Side-chain variants of a minibinder against a muconolactone isomerase domain

A binder for this site has to cover nonpolar side chains while accommodating the charges and backbone polar groups that lie among them. The target, a muconolactone isomerase domain-containing protein from Bacteroidota, presents a loop rich in proline and aromatic residues beside helices bearing glutamate, arginine and histidine. All structures and outcomes described here are computational predictions of the interface, and none is an experimental measurement.

Target sequence: MQRIHVSIKLSPEGMAHIRATPELQKAEKDYVDRWKEEGLLESFYISTDRTGAILVFAGVDEARTRELIGTLPYFPYMSMVEYVDLVKQF

Starting binder sequence: SKPLTPEEKKFRRKMFRAHQGHVRAIIKLRAKKKGRPLSKEEIKKIRDEFNKPFFKQADKFFKEPQQ

Computed backbone of the complex, before any changes:
């Protein structure tokens, strides 16, 4: 099963917009919750300073993963997004 | 650089439609909180606030390598 690791950072300006916009926060959470329920999202971590996240997608390739990230409500505020193919060891 | 493929154009449209939906939801919720329709000026401010970072990010996402 293919796995894609996604590392995300949010810009300081983006964090300010997100913090001021509860409806955006809810929409983002709903997307992530749906992905978890569908089995697309295996792991989801938020950095302790809340400026970034790590996601591990399962059963999708990098192209599909880029598409999923690109439709997120938070997409405009991502200062960095990095994709890495993974092989699960255990 | 090269023009977008048909698939890339389709994906860019999908991203933009998703973004437009997010902005419309914000406008609708703010009008509800105010108890009145937003003015043209208020709507323009919201569009400017949220569209600018979207287009900047979309341009970065679709920036083409050299041929």
């Amino acid at each position: 099963m293919q796995r894609i690791h996604v590392s995300i950072k949010l810009s300081p300006e983006g964090m300010a917009h997100i913090r001021a916009t509860p409806e955006l926060q809810k929409a983002e959470k709903d997307y992530v919750d749906r992905w978890k329920e569908e089995g697309l999202l295996e792991s989801f971590y938020i950095s302790t300073d809340r400026t970034g996240a790590i996601l591990v997608f399962a059963g999708v390739d990098e192209a599909r993963t880029r598409e999923l990230i690109g439709t997120l409500p938070y997409f405009p505020y991502m200062s960095m997004v990095e994709y890495v193919d993974l092989v699960k060891q255990f | 650089s090269k023009p977008l493929t048909p698939e890339e154009k389709k994906f860019r449209r999908k991203m933009f439609r998703a973004h437009q939906g997010h902005v419309r939801a914000i406008i609708k919720l703010r009008a509800k909180k105010k108890g009145r329709p937003l003015s043209k000026e208020e709507i323009k401010k919201i569009r400017d606030e949220f569209n600018k970072p979207f287009f900047k990010q979309a341009d970065k996402f679709f920036k083409e390598p050299q041929q």

The 67-residue binder meets the target with two helices. From the first, F11 and K14 reach target E67, M15 lies against target G70 and F75, H22 hydrogen-bonds to the backbone of target T71, and I26 and L29 approach target E23. From the second, P53, F54, Q57 and F61 line the target loop that runs from F75 to M78. Each candidate is made from, and compared with, the best sequence so far, called the working design. Mutations always refer to the binder.

The first candidate, A58F in the second helix, is expected to reduce affinity sharply. The alanine has no consistent contact with the target, and with phenylalanine the binder can no longer be placed reliably. A large ring probably does not fit here, although no contact demonstrates this.

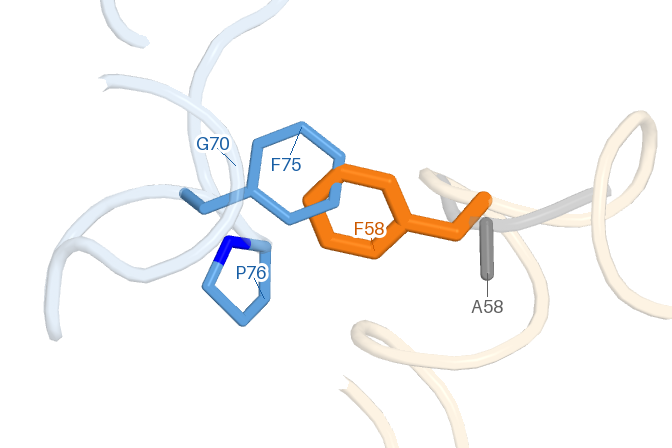
A58F is laid onto the earlier design's pose near target G70, F75 and P76, with the old side chain gray, the new one orange and target residues blue. Dashes in these pictures mark polar contacts in a single prediction; some don't hold up in repeat predictions, and the text doesn't count them.

With I26Q in the first helix, the modelled interaction gets weaker. Isoleucine rests against target E23, whereas the glutamine variant has no dependable docking geometry. A branched, nonpolar side chain may cover the carbon portion of that glutamate better than a flexible amide.

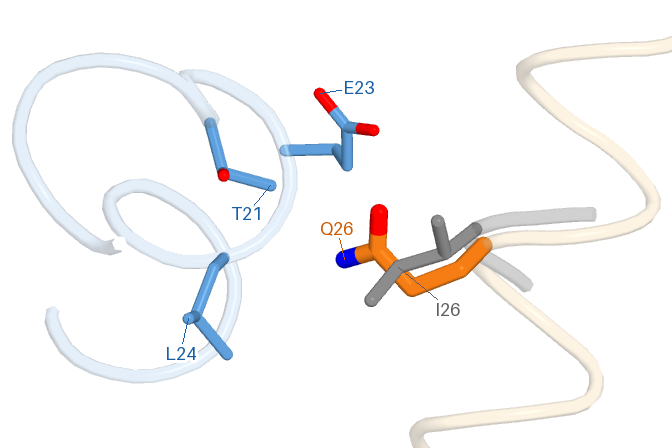
I26Q is shown with target T21, E23 and L24.

M15H, also in the first helix, lowers predicted affinity. Methionine spans target G70 and F75, and histidine leaves the binding mode uncertain. An exposed glycine next to a phenyl ring plausibly suits an aliphatic partner better than a rigid, polar imidazole.

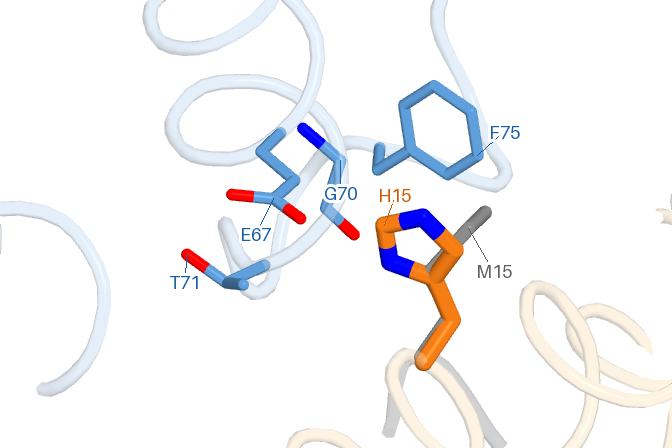
M15H is shown with target E67, G70, T71 and F75.

L29E, farther along the same helix, is expected to enhance affinity. Both leucine and glutamate touch target E23, so the contacts do not explain the gain, particularly as two acids are now neighbours. The glutamate might be better solvated or pair with the binder's own basic residues. L29E enters the working design.

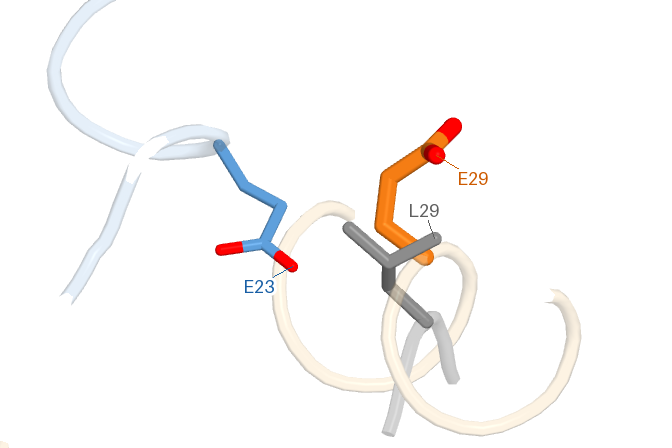
L29E appears beside target E23.

Q57N in the second helix leaves predicted affinity essentially unchanged. Glutamine hydrogen-bonds to the backbone of target F75 and M78 and lies against target F75 and P76. The shorter asparagine keeps the F75 bond and the P76 contact. Elsewhere, binder F61 gains contact with target V81 while binder F54 loses target F75. These shifts may balance out, and the working design keeps glutamine.

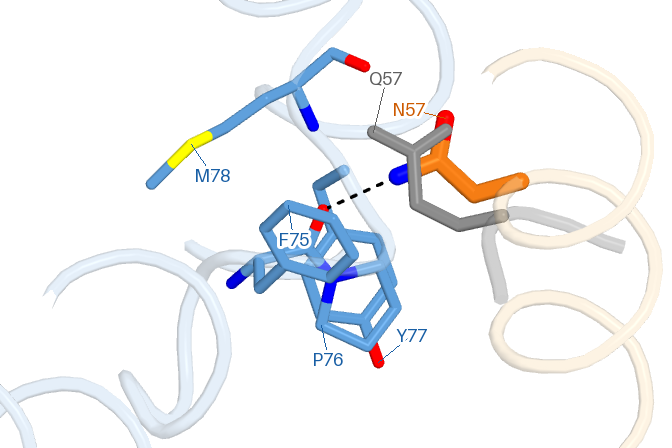
Q57N is drawn with target F75, P76, Y77 and M78.

The combination F11L+Q57F+E64S makes the modelled interaction much weaker. Beforehand, F11 lies against target R66 and E67, Q57 bonds to the target loop, and E64 has no regular partner on the target. Afterwards, no reliable complex emerges. Phenylalanine cannot reproduce the amide's hydrogen bonds, which makes Q57F a reasonable suspect, but the three effects cannot be separated.

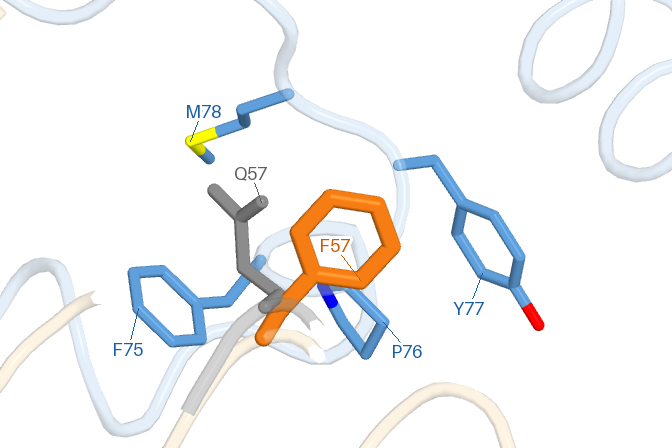
Q57F, one of the combined mutations, is shown with target F75, P76, Y77 and M78.

Predicted affinity rises with M15I. Isoleucine meets target G70 and F75 just as methionine does, so the contacts offer no clear cause. The branched side chain preserves nonpolar character and may fit somewhat differently in this sequence context. The mutation is carried forward alongside L29E.

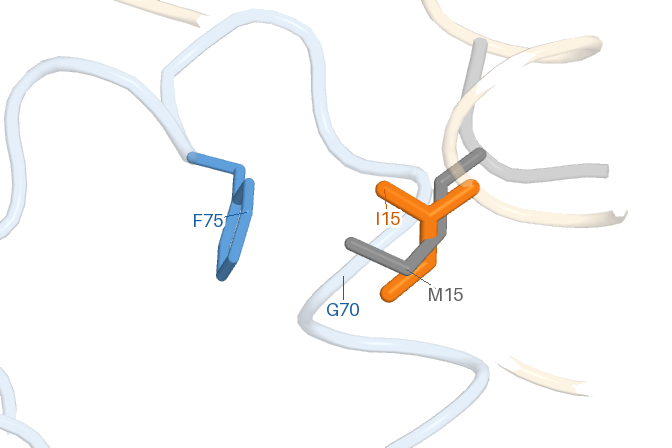
M15I appears with target G70 and F75.

K60N in the second helix is expected to reduce affinity. Neither side chain engages the target consistently in this comparison, leaving the result unexplained by contacts. Asparagine's low helix propensity or the loss of a positive charge could contribute. Lysine stays.

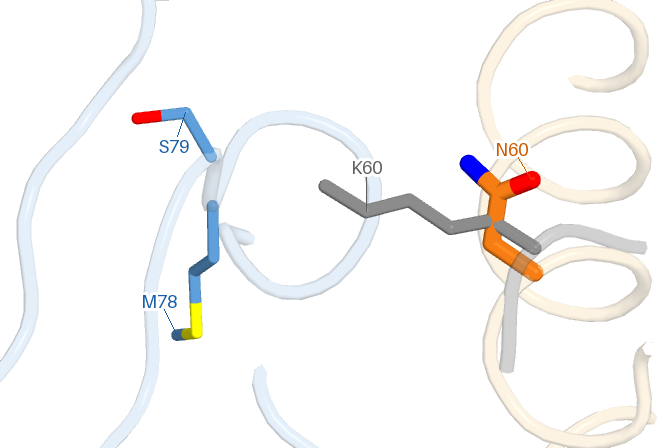
K60N is shown near target M78 and S79.

With F11L+Q57N+P65L, the modelled interaction gets stronger. L11 retains target E67 but gives up target R66, which is now met by L65 at the end of the second helix, where proline made no lasting contact. N57 keeps the backbone bond to target F75 and the contact with target P76, but lacks glutamine's bond to target M78. Since Q57N alone was neutral in an earlier background, the new leucine contact is an attractive explanation, though no single mutation can be credited. All three join the working design.

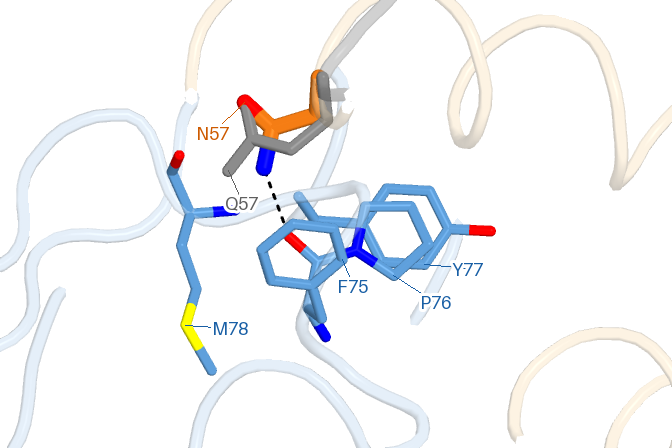
Q57N, from the combination F11L+Q57N+P65L, is drawn with target F75, P76, Y77 and M78.

The reversion I15M is expected to enhance affinity. Position 15 still touches target G70 and F75, while binder N57 gains contact with target F75 and binder E49 loses its hydrogen bond to target H17. The order of methionine and isoleucine has thus reversed, suggesting that the preferred nonpolar shape depends on the surrounding residues, which have changed in the meantime. Methionine returns to the working design.

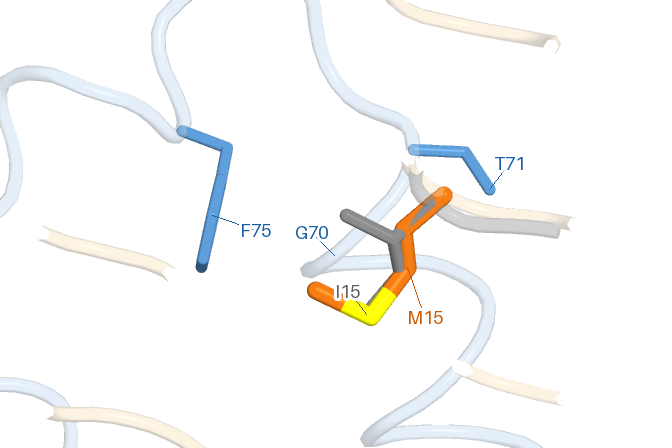
I15M is shown with target G70, T71 and F75.

L65R weakens the modelled interaction. Arginine still lies against target R66, as leucine does, but it brings a positive charge close to another. Repulsion is the likely cost, since leucine can cover the carbon chain of the target arginine without that penalty.

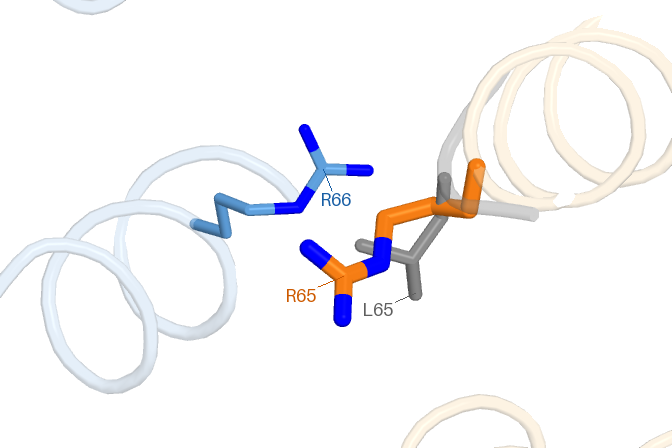
L65R appears beside target R66.

F50Y in the second helix makes no appreciable difference to predicted affinity. Phenylalanine touches target H17 and T21. Tyrosine keeps the H17 contact and adds a hydrogen bond to it, but loses T21, and binder E49 no longer rests against target H17. The polar gain seems to offset the lost packing, and phenylalanine is retained.

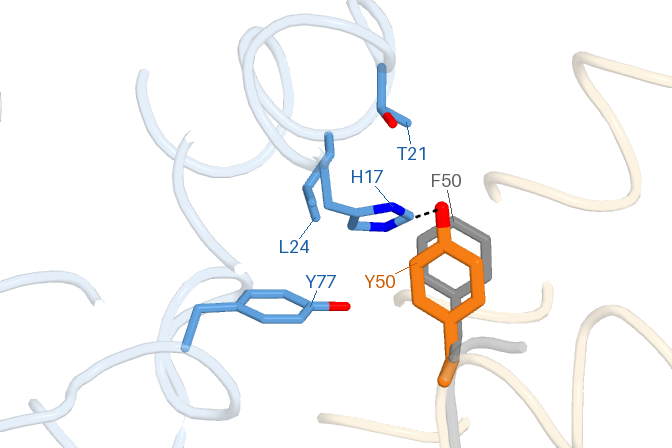
F50Y is drawn with target H17, T21, L24 and Y77.

For H19W+N57Q+F61Y, the prediction is lower affinity. H19 in the first helix only grazes target P76, whereas tryptophan reaches target L24, P73 and P76. In the working design, N57 now bonds to the backbone of both target F75 and M78, and glutamine keeps only the M78 bond. Y61 holds target F75 but loses the contact that F61 makes with target R66. Binder I26 also gains target L24, while binder E49 and P53 lose target H17 and P76, respectively. The larger tryptophan footprint apparently fails to compensate, although the responsible mutation is not isolated.

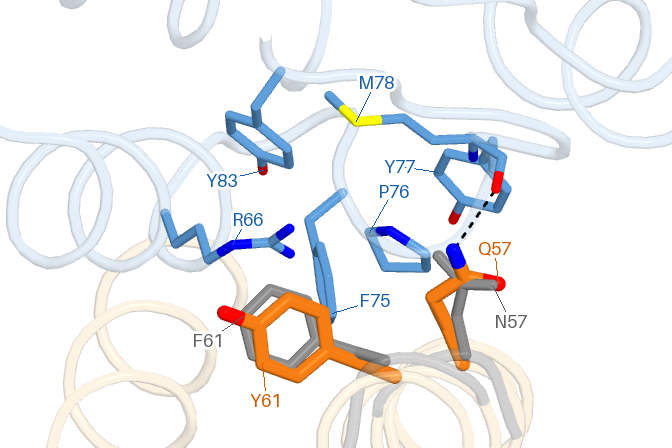
N57Q and F61Y are shown with target R66, F75, P76, Y77, M78 and Y83.

M15R is expected to reduce affinity greatly. Arginine leaves target G70, lies along target F75 and P76, and hydrogen-bonds to the backbone of target P76 and M78. Elsewhere, binder R30 gains packing against target E23 and binder K14 is no longer near the like charge of target R64, but binder E49 and P53 lose target H17 and P76. As with histidine, the likely problem is a polar group on a nonpolar patch, whose desolvation the new bonds do not repay.

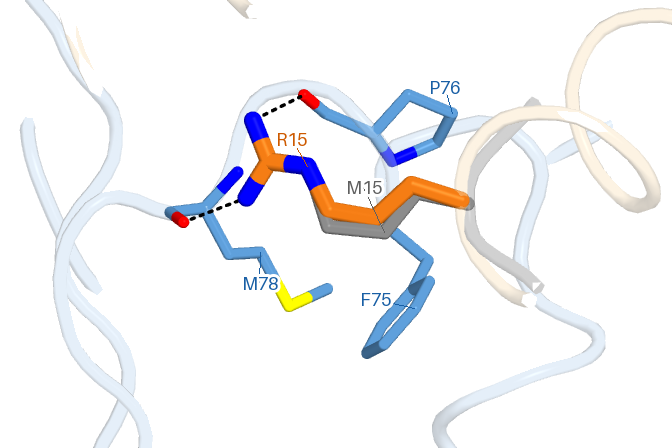
M15R is shown with target F75, P76 and M78, with the old binder laid onto the new pose.

The modelled interaction becomes far weaker with N57W. Tryptophan still touches target F75 and P76, but the asparagine's bonds to the target backbone disappear. Binder P53 and F54 lose target P76 and F75, respectively, and binder K60 loses a hydrogen bond it now makes to the backbone of target S79. The bulky ring appears both to remove a polar anchor and to displace its neighbours.

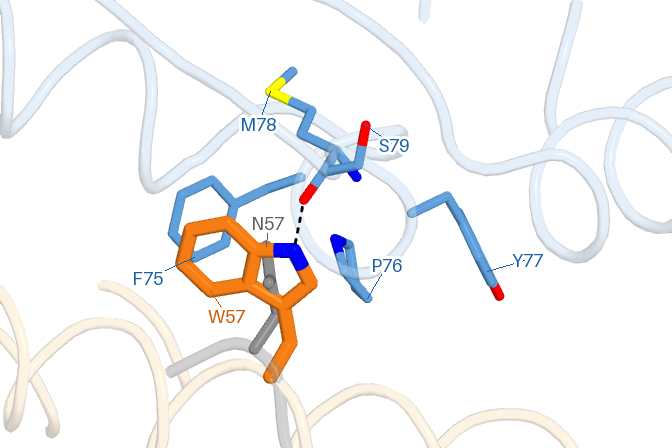
N57W is drawn with target F75, P76, Y77, M78 and S79.

F54N in the second helix brings a large drop in predicted affinity. Phenylalanine covers target F75 and P76, and with asparagine the binder has no well-defined placement. A small amide probably cannot replace the broad nonpolar face that an aromatic ring offers to these two target rings.

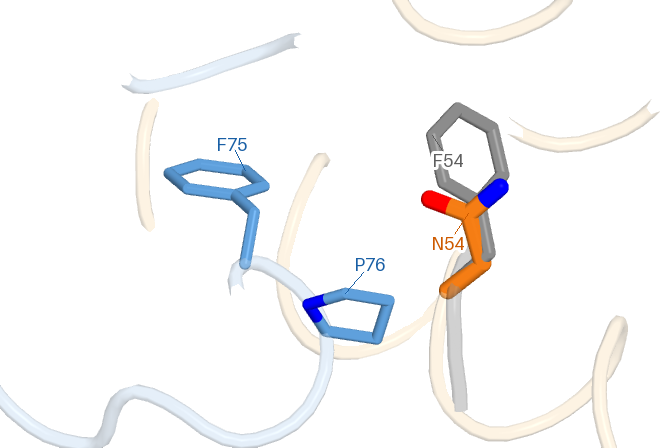
F54N appears with target F75 and P76.

With R30K in the first helix, the modelled interaction is about as strong as before. Either residue forms a salt bridge with target E23, and lysine also lies against it. Binder I26 gains target L24 and binder E49 hydrogen-bonds to target H17, while binder F50 loses target T21. The two positive side chains seem interchangeable here, and arginine stays.

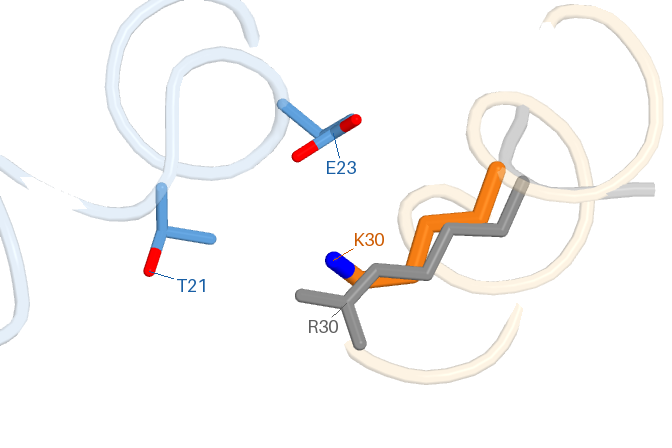
R30K is shown with target T21 and E23.

The best design overall carries F11L+L29E+Q57N+P65L relative to the start. Its interface is predicted with confidence, and its modelled interaction is far stronger than that of the starting binder.

Final binder sequence: SKPLTPEEKKLRRKMFRAHQGHVRAIIKERAKKKGRPLSKEEIKKIRDEFNKPFFKNADKFFKELQQ

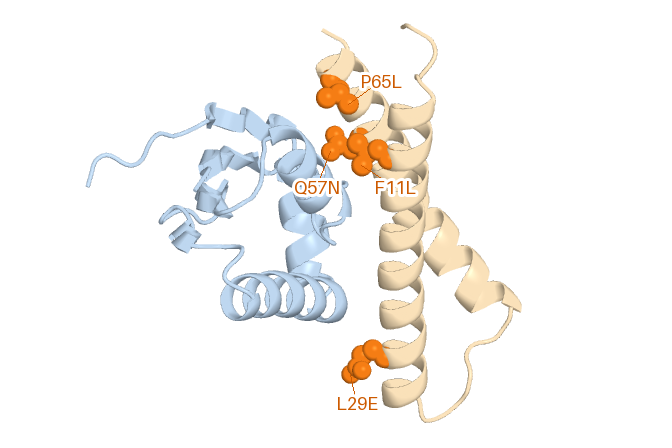
The whole final complex is shown with the target pale blue, the binder pale orange and the side chains that differ from the start as orange spheres.

The predictions favor a binder that covers target G70, F75 and P76 with nonpolar side chains while hydrogen-bonding to the adjoining loop backbone. On the binder, this means methionine or isoleucine at position 15, depending on context, phenylalanine at 54, and an amide at 57 directed toward the backbone of target F75 and M78. Binder H22 and F61 add contacts around this centre, although neither is varied alone.

Toward the edges, the favored binder keeps isoleucine at 26, glutamate at 29 and lysine at 60, and places leucine at 65 beside target R66. It accepts arginine or lysine at 30 opposite target E23, and phenylalanine or tyrosine at 50 against target H17. The predictions argue against polar replacements at 15, 26 and 54, bulky aromatic rings at 57 and 58, and a positive charge at 65. Added hydrogen bonds or a larger contact area are not enough to raise expected affinity when the fit around the target loop is disturbed.